# Reading a minibinder interface on a Lactobacillales N-acetyltransferase

A tryptophan is the landmark of this site on an N-acetyltransferase from Lactobacillales. It sits in a helical stretch of the target alongside alanines, an isoleucine and tyrosines, with charged residues around the edges. An 80-residue minibinder faces this surface with its second and fourth helices.

Target sequence: MPSIERTTIGSEEWQRAASIYVRYKVFVLERGIAKEDEFDQNDTEGRVYANLFIGEEPVSTGRFLPVGPGQARLTRIATLPNFRGKGYGKMIISSLEAYAREAGFHQLNIHSELTAKTFYESVGYQATSEVYQEDGEWCQTLTKFI

Starting binder: MEEKLEKAFEELGILDSGDADKEFAFYILSDLYEEYGEELEKAGLTPEDVAQMVKDGNSTEIFIKVIYALMKIAEARKAQ

Backbone model:
Amino acid sequence: MPSIERTTIGSEEWQRAASIYVRYKVFVLERGIAKEDEFDQNDTEGRVYANLFIGEEPVSTGRFLPVGPGQARLTRIATLPNFRGKGYGKMIISSLEAYAREAGFHQLNIHSELTAKTFYESVGYQATSEVYQEDGEWCQTLTKFI
Amino acid sequence: MEEKLEKAFEELGILDSGDADKEFAFYILSDLYEEYGEELEKAGLTPEDVAQMVKDGNSTEIFIKVIYALMKIAEARKAQ
């Protein structure tokens, strides 16, 4: 039977809008981050987003950010609260990694909050920095070679 | 078409409401209607109806409908 989850990846305007919708609900409404701080100059035309839809609603997202030759960051990973614990974050990571491989990237970095570290380790990311503070949160850079 | 959306939001008193969700809805929707307003109106998502749904507390529902309509429009263009 076909899955009801639909994952998309690309740089269409609706894909950016879908990503921003999920990020607004998670980071701005749930976590209280100012909307001016959540949306940055990396949300521009041509930026690649992965989104997972249940029916017509985007419920999980991630943003692909090239940062050097063959290197990219996976950023803005978020899942709506009522859709957590279902493996959707792993599906988003898998989609971004498949895109990265096809596009010729071989190293992916995540600036992970310590509270999310175990999740990223479960999908093959490993610590490659000391713990540091970013925007008031304790973080660590995690890396995966693909 | 973005001008029609702004006017509808102004006439319903949304822009000065202090409601962060409704102000966010206007911010994102105005960007989408600037680019795709004619197509969205043709799909039945008029600026006036969109503004009314946001005022009535249906920001999530209308935003999802707009995203889905843009997805279908993009799919139709690629099938040509």

All structures and binding outcomes here are computed, not measured. Each mutant is compared with the parent, meaning the best design up to that point. Substitutions are always in the binder, and target residues are labelled as such.

## The rim around target Tyr24 and Lys25

The p.Asp21Phe mutant is expected to be a much weaker binder. In the parent, Asp21 on helix 2 only grazes target Tyr24 and Leu29. With phenylalanine there, the binder cannot be placed reliably, so there are no new contacts to read. The position may need something small or polar, though such light contacts do not explain so large a loss. Asp21 stays.

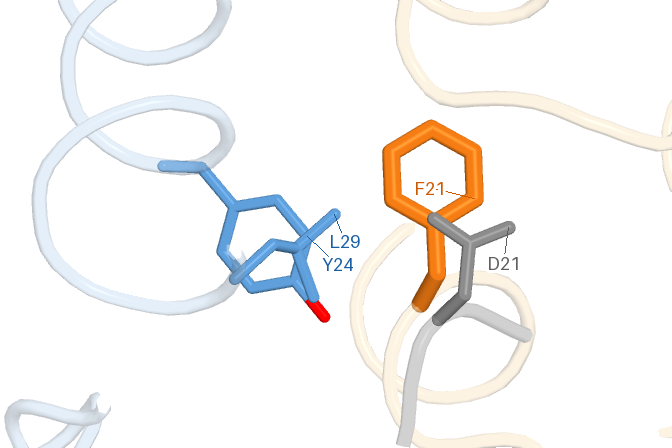
The p.Asp21Phe mutant laid onto the parent's pose, with the old side chain gray, the new one orange, and target Tyr24 and Leu29 blue. In every panel, a dashed line is a polar contact in that particular model; only those that persist from model to model count as bonds in the text.

On helix 4, p.Thr60Asp is predicted to strengthen binding greatly. Thr60 rests against target Tyr21 and hydrogen-bonds to target Lys25. Aspartate keeps the tyrosine contact and turns the hydrogen bond into a salt bridge, while Phe24 gains contact with target Lys35. A plausible reading is that aspartate offers the lysine a better-placed polar partner than threonine's hydroxyl does. This mutant becomes the parent.

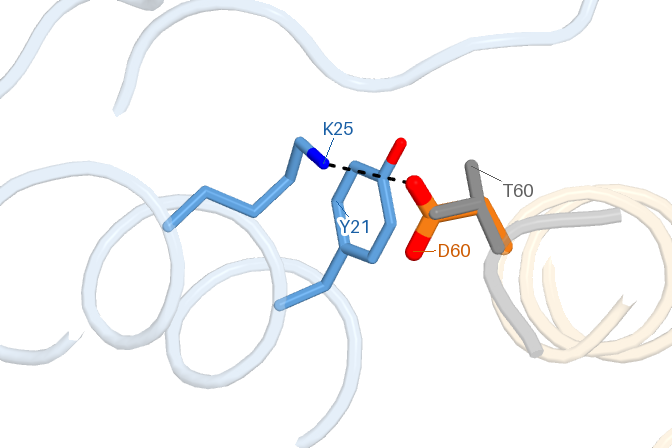
Close-up of p.Thr60Asp with target Tyr21 and Lys25.

Combining p.Ala20Glu and p.Leu70Ser gives a mutant that outperforms the parent in silico. On helix 2, position 20 trades a faint contact with target Tyr24 for an equally faint one with target Lys35. On helix 4, Leu70 lies against target Trp14, which serine hardly reaches. Lys78 gains a salt bridge to target Glu12, but several contacts disappear, including that of Asp60 with target Tyr21. The contacts give no clear reason for the gain, and neither substitution can be credited alone. Both are carried forward.

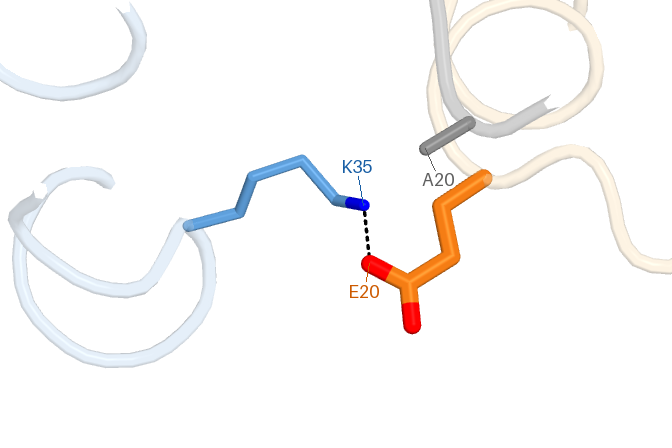
The p.Ala20Glu substitution beside target Lys35.

Together, p.Asp31Asn and p.Asp60Asn leave predicted binding about the same. Asn31 on helix 2 removes a negative charge from beside target Glu13. Asn60 gives up the salt bridge but hydrogen-bonds to target Lys25 and Tyr21, and leans on the tyrosine. Either hydrogen bonds can replace the charge at position 60, or relief at 31 offsets a loss there. The parent keeps both aspartates.

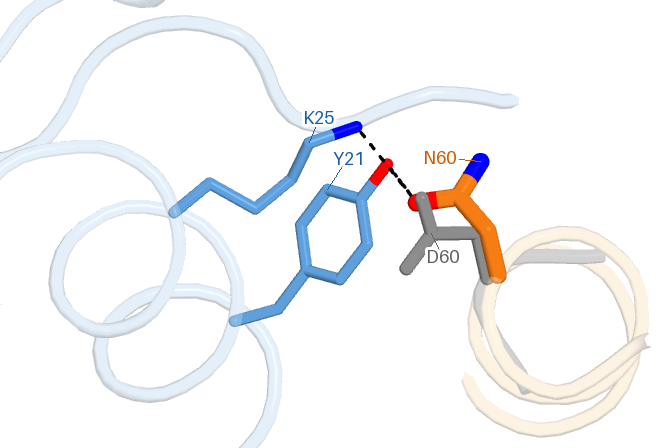
A view of p.Asp60Asn with target Tyr21 and Lys25.

## Beside target Glu13

The p.Ser70Tyr substitution is disfavored by the calculation. Where serine just brushes target Trp14, tyrosine hydrogen-bonds to target Glu13 and presses against both that residue and target Ala17. The binder also adopts a different pose, which suggests that the ring fits only at the expense of the wider interface. Ser70 is retained.

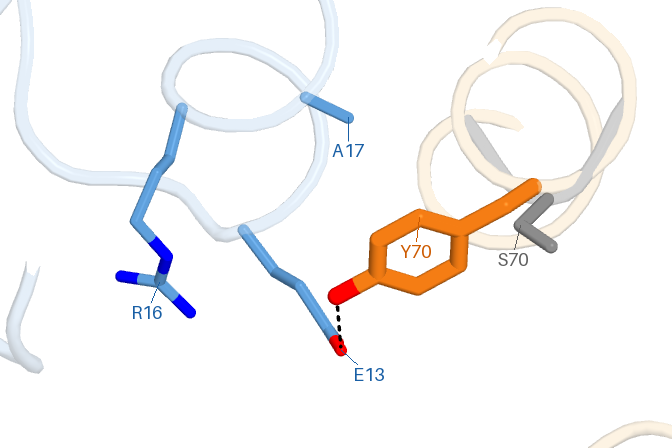
The p.Ser70Tyr substitution with target Glu13, Arg16 and Ala17, the parent binder laid onto the new pose.

With p.Glu35Ala on helix 2, the prediction hardly moves. Alanine touches target Glu13 as the glutamate does, and Asp31 no longer sits close to that like charge. The carboxylate at 35 therefore seems to add little, as one might expect opposite another acid. The substitution is not carried forward.

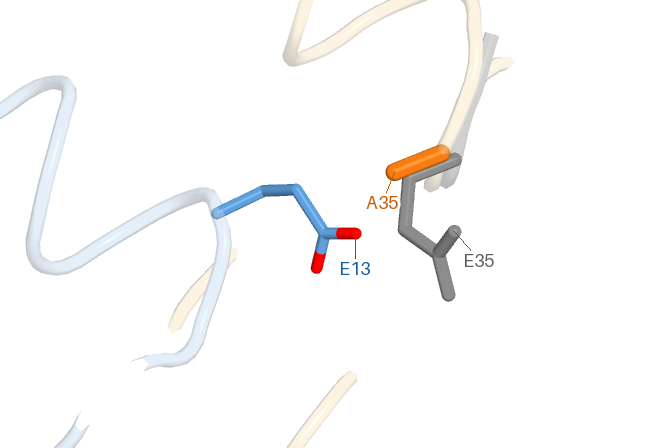
Close-up of p.Glu35Ala with target Glu13.

## The hydrophobic face and the flank at target Arg6

The pairing of p.Phe24Gly with p.Ile67Thr underperforms by a wide margin in silico. In the parent, Phe24 on helix 2 nestles among target Ile20, Tyr24, Lys35 and Phe39, while Ile67 on helix 4 covers target Ala17, Ala18, Tyr21 and Phe53. The mutant has no dependable bound arrangement. Losing nonpolar surface from both helices is a likely cause, and glycine may also loosen helix 2, but the effects cannot be separated. Neither change is kept.

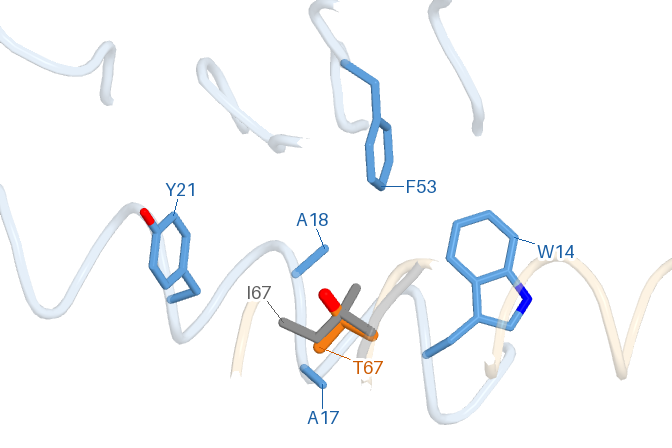
The p.Ile67Thr substitution, with the mutant laid onto the parent's pose, among target Trp14, Ala17, Ala18, Tyr21 and Phe53.

Making p.Phe24Leu alongside p.Met71Asp is predicted to weaken binding sharply. Of the phenylalanine's partners, leucine retains only target Tyr24. Asp71 on helix 4 touches target Trp14, as methionine does, and forms a salt bridge with target Arg6, while Glu75 loses its own bridge to that arginine. Poorer coverage at 24 could be responsible, as could the cost of putting a short acid against an aromatic ring. The parent stands.

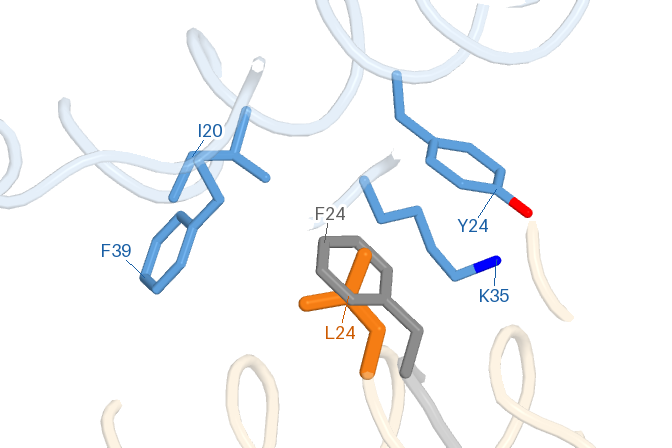
A view of p.Phe24Leu with target Ile20, Tyr24, Lys35 and Phe39.

A mutant carrying p.Ser70Ala and p.Met71Glu performs on a par with the parent in silico. Alanine, like serine, skims target Trp14. Glu71 maintains methionine's contact with that ring and takes over target Arg6 from Glu75, so a salt bridge is exchanged with no evident gain. Tolerance of an acid here points toward Leu24 as the previous mutant's problem, although aspartate is shorter than glutamate and may behave differently. Neither substitution is adopted.

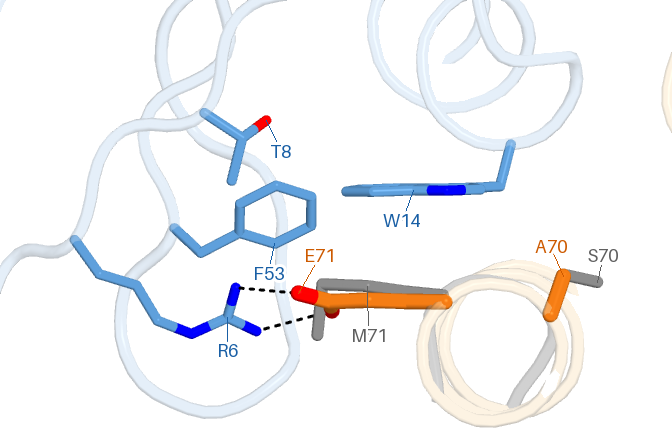
The p.Met71Glu and p.Ser70Ala substitutions with target Arg6, Thr8, Trp14 and Phe53.

## Helix 4 along target Trp14 and Tyr21

The calculation is indifferent to p.Ser70Ala combined with p.Ala74Ser. In the parent, both positions lie at the fringe of target Trp14. Ala70 remains there, while Ser74 hydrogen-bonds to target Glu12. A hydrogen bond at the edge of an interface competes with water, which may be why no benefit shows. The parent is unchanged.

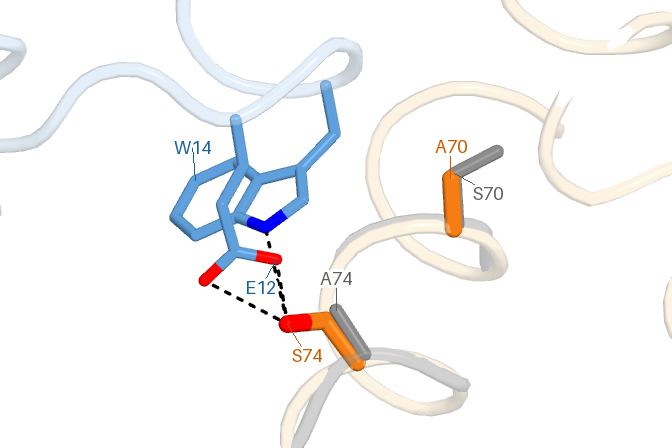
Close-up of p.Ala74Ser and p.Ser70Ala with target Glu12 and Trp14.

The p.Ile67Lys mutant is expected to bind about as well as the parent. Lysine gives up isoleucine's contacts with target Ala17, Ala18 and Tyr21 but still lies against target Phe53. It reaches target Glu56, making a salt bridge and a backbone hydrogen bond, though it also approaches the positive charge of target Arg6. The new polar contacts perhaps repay the lost packing. Ile67 stays.

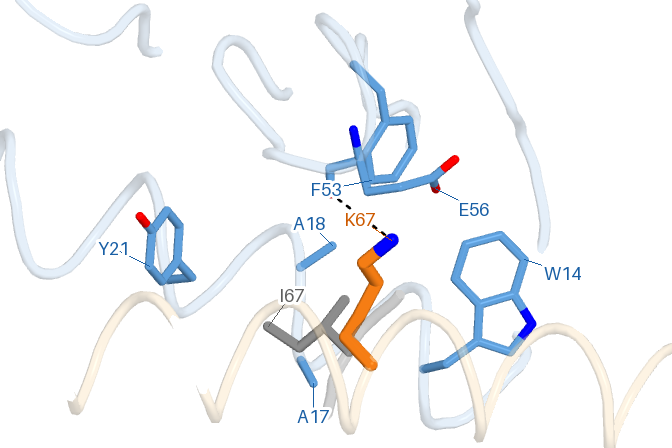
The p.Ile67Lys substitution among target Trp14, Ala17, Ala18, Tyr21, Phe53 and Glu56.

Next, p.Met71Gly makes no appreciable difference to predicted binding. Most of methionine's contact with target Trp14 goes, as does the bridge from Glu75 to target Arg6, while Tyr36 gains a hydrogen bond to the tryptophan's backbone. Unless that bond compensates, Met71 seems to contribute less than its place in the interface suggests. The glycine is not taken forward.

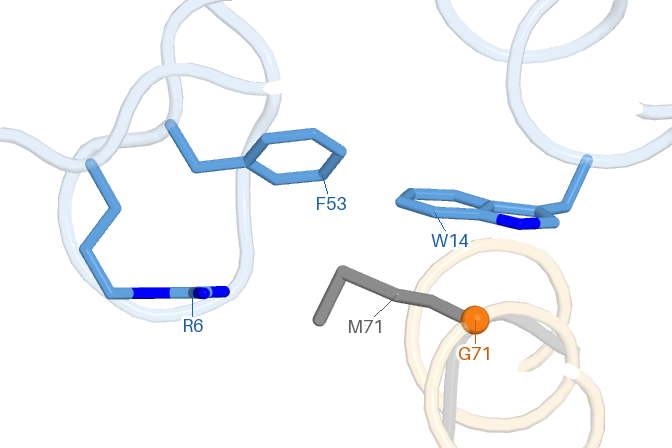
A view of p.Met71Gly with target Arg6, Trp14 and Phe53.

With p.Ser70Val, the design underperforms in silico. Valine makes fuller contact with target Trp14 than serine does, but Tyr36 on helix 2 loses its packing against target Glu13 and Trp14. Bulk at 70 may disturb how the neighboring side chains settle. That reading also fits the tyrosine result, the tolerance of alanine and the gain in the mutant that replaces leucine. Ser70 remains.

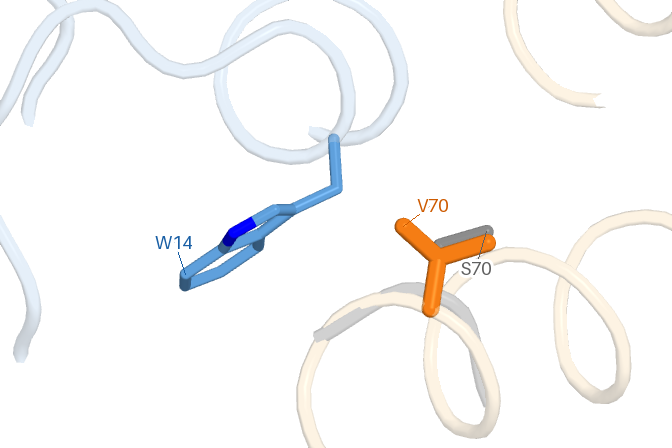
Close-up of p.Ser70Val with target Trp14.

The p.Phe63Leu substitution is favored by the calculation. Both side chains sit against target Tyr21, but with leucine, Ile28 on helix 2 reaches that ring too. Tyr36 also gains a hydrogen bond to the backbone of target Trp14, while Phe24 loses touch with target Lys35. The smaller hydrophobe may let the two helices close more snugly around the tyrosine. This mutant becomes the parent.

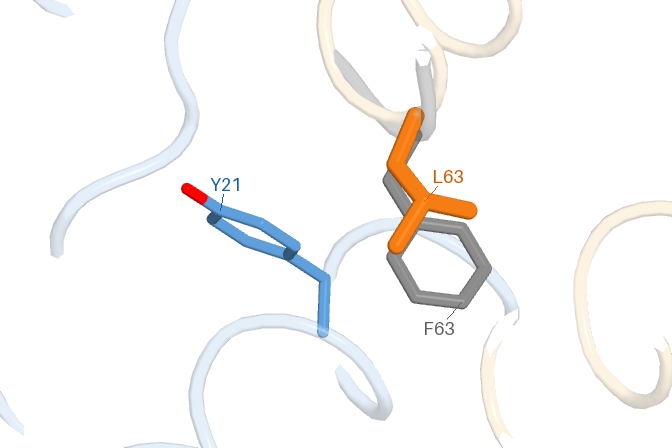
The p.Phe63Leu substitution beside target Tyr21.

## The edges at target Lys35 and Glu56

For p.Glu20Asp, predicted binding is essentially unchanged. Glu20 makes only glancing contact with target Tyr24 and Lys35, whereas aspartate forms a salt bridge with the lysine. At this peripheral position, the attraction may do little more than repay the cost of shedding water and ordering a flexible side chain. The parent keeps Glu20.

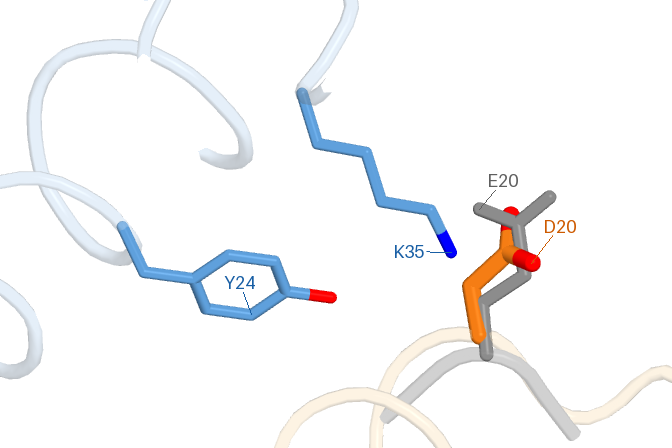
A view of p.Glu20Asp with target Tyr24 and Lys35.

On helix 4, p.Tyr68Asn roughly matches the parent in silico. Tyrosine lies against target Glu56, and asparagine preserves that contact while adding a hydrogen bond to its backbone. Nearby, Ile67 loses contact with target Tyr21. An aromatic ring appears unnecessary at 68, but the substitution offers no clear advantage and is left behind.

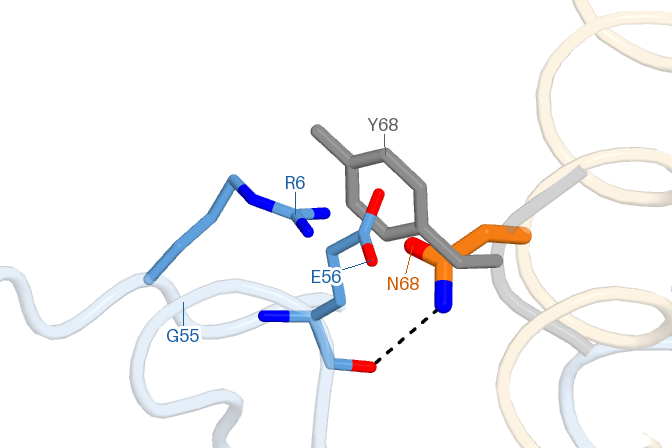
Close-up of p.Tyr68Asn with target Arg6, Gly55 and Glu56.

The combination of p.Asp31Lys and p.Tyr68Phe is neither favored nor disfavored by the calculation. Lys31 removes the like-charge pairing with target Glu13 but scarcely engages that residue. Phe68 meets target Glu56 as tyrosine does. Barring effects that cancel, neither the charge at 31 nor the hydroxyl at 68 seems to matter much, and neither change is kept.

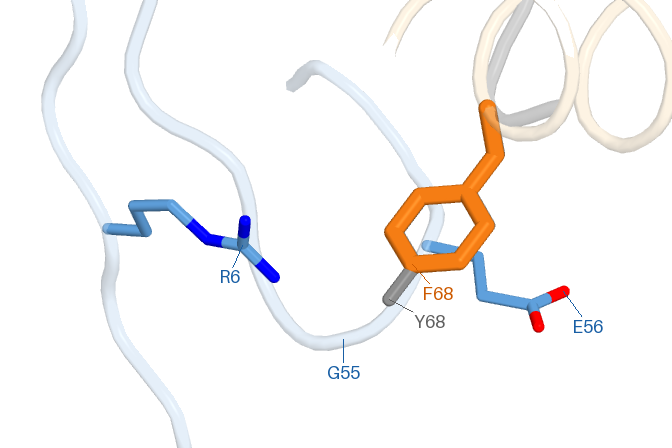
The p.Tyr68Phe substitution with target Arg6, Gly55 and Glu56.

## The whole interface

The best design overall carries p.Ala20Glu, p.Thr60Asp, p.Phe63Leu and p.Leu70Ser. It is expected to be a much stronger binder than the starting design, and its interface is modelled with confidence.

Final binder: MEEKLEKAFEELGILDSGDEDKEFAFYILSDLYEEYGEELEKAGLTPEDVAQMVKDGNSDEILIKVIYASMKIAEARKAQ

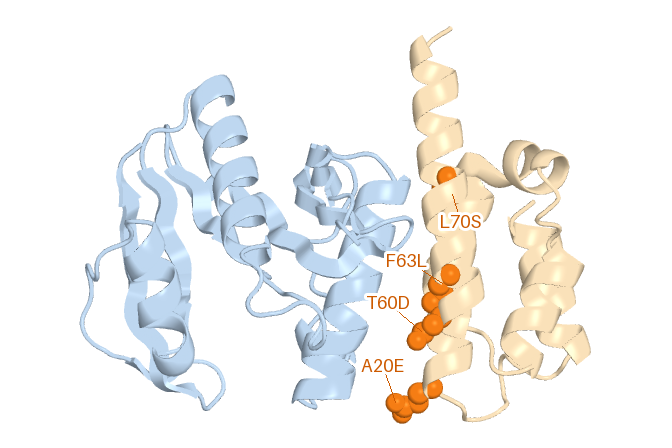
The final complex, with the target pale blue, the binder pale orange and the side chains that differ from the start as orange spheres.

The predictions favor a binder that covers the target's helical face with well-fitted hydrophobic side chains. That means leucine over phenylalanine at 63, sharing target Tyr21 with Ile28, Ile64 and Ile67, while Leu32 and Tyr36 meet target Trp14. Phenylalanine at 24 looks important for spanning target Ile20, Tyr24 and Phe39, although it is only ever changed alongside another residue.

At the rim, the predictions favor aspartate at 60 opposite target Lys25, with asparagine a possible alternative. They also favor keeping Asp21, which hydrogen-bonds to target Tyr24 in the final model. Positions 20, 31, 35, 68, 71 and 74 appear more forgiving, and 67 accepts lysine, but new polar contacts at these positions bring no clear computed gain.

The changes to avoid, on these predictions, are a bulky ring at 21, probably a smaller side chain at 24, and valine or tyrosine at 70, where a small residue such as serine or alanine best suits the space beside target Trp14.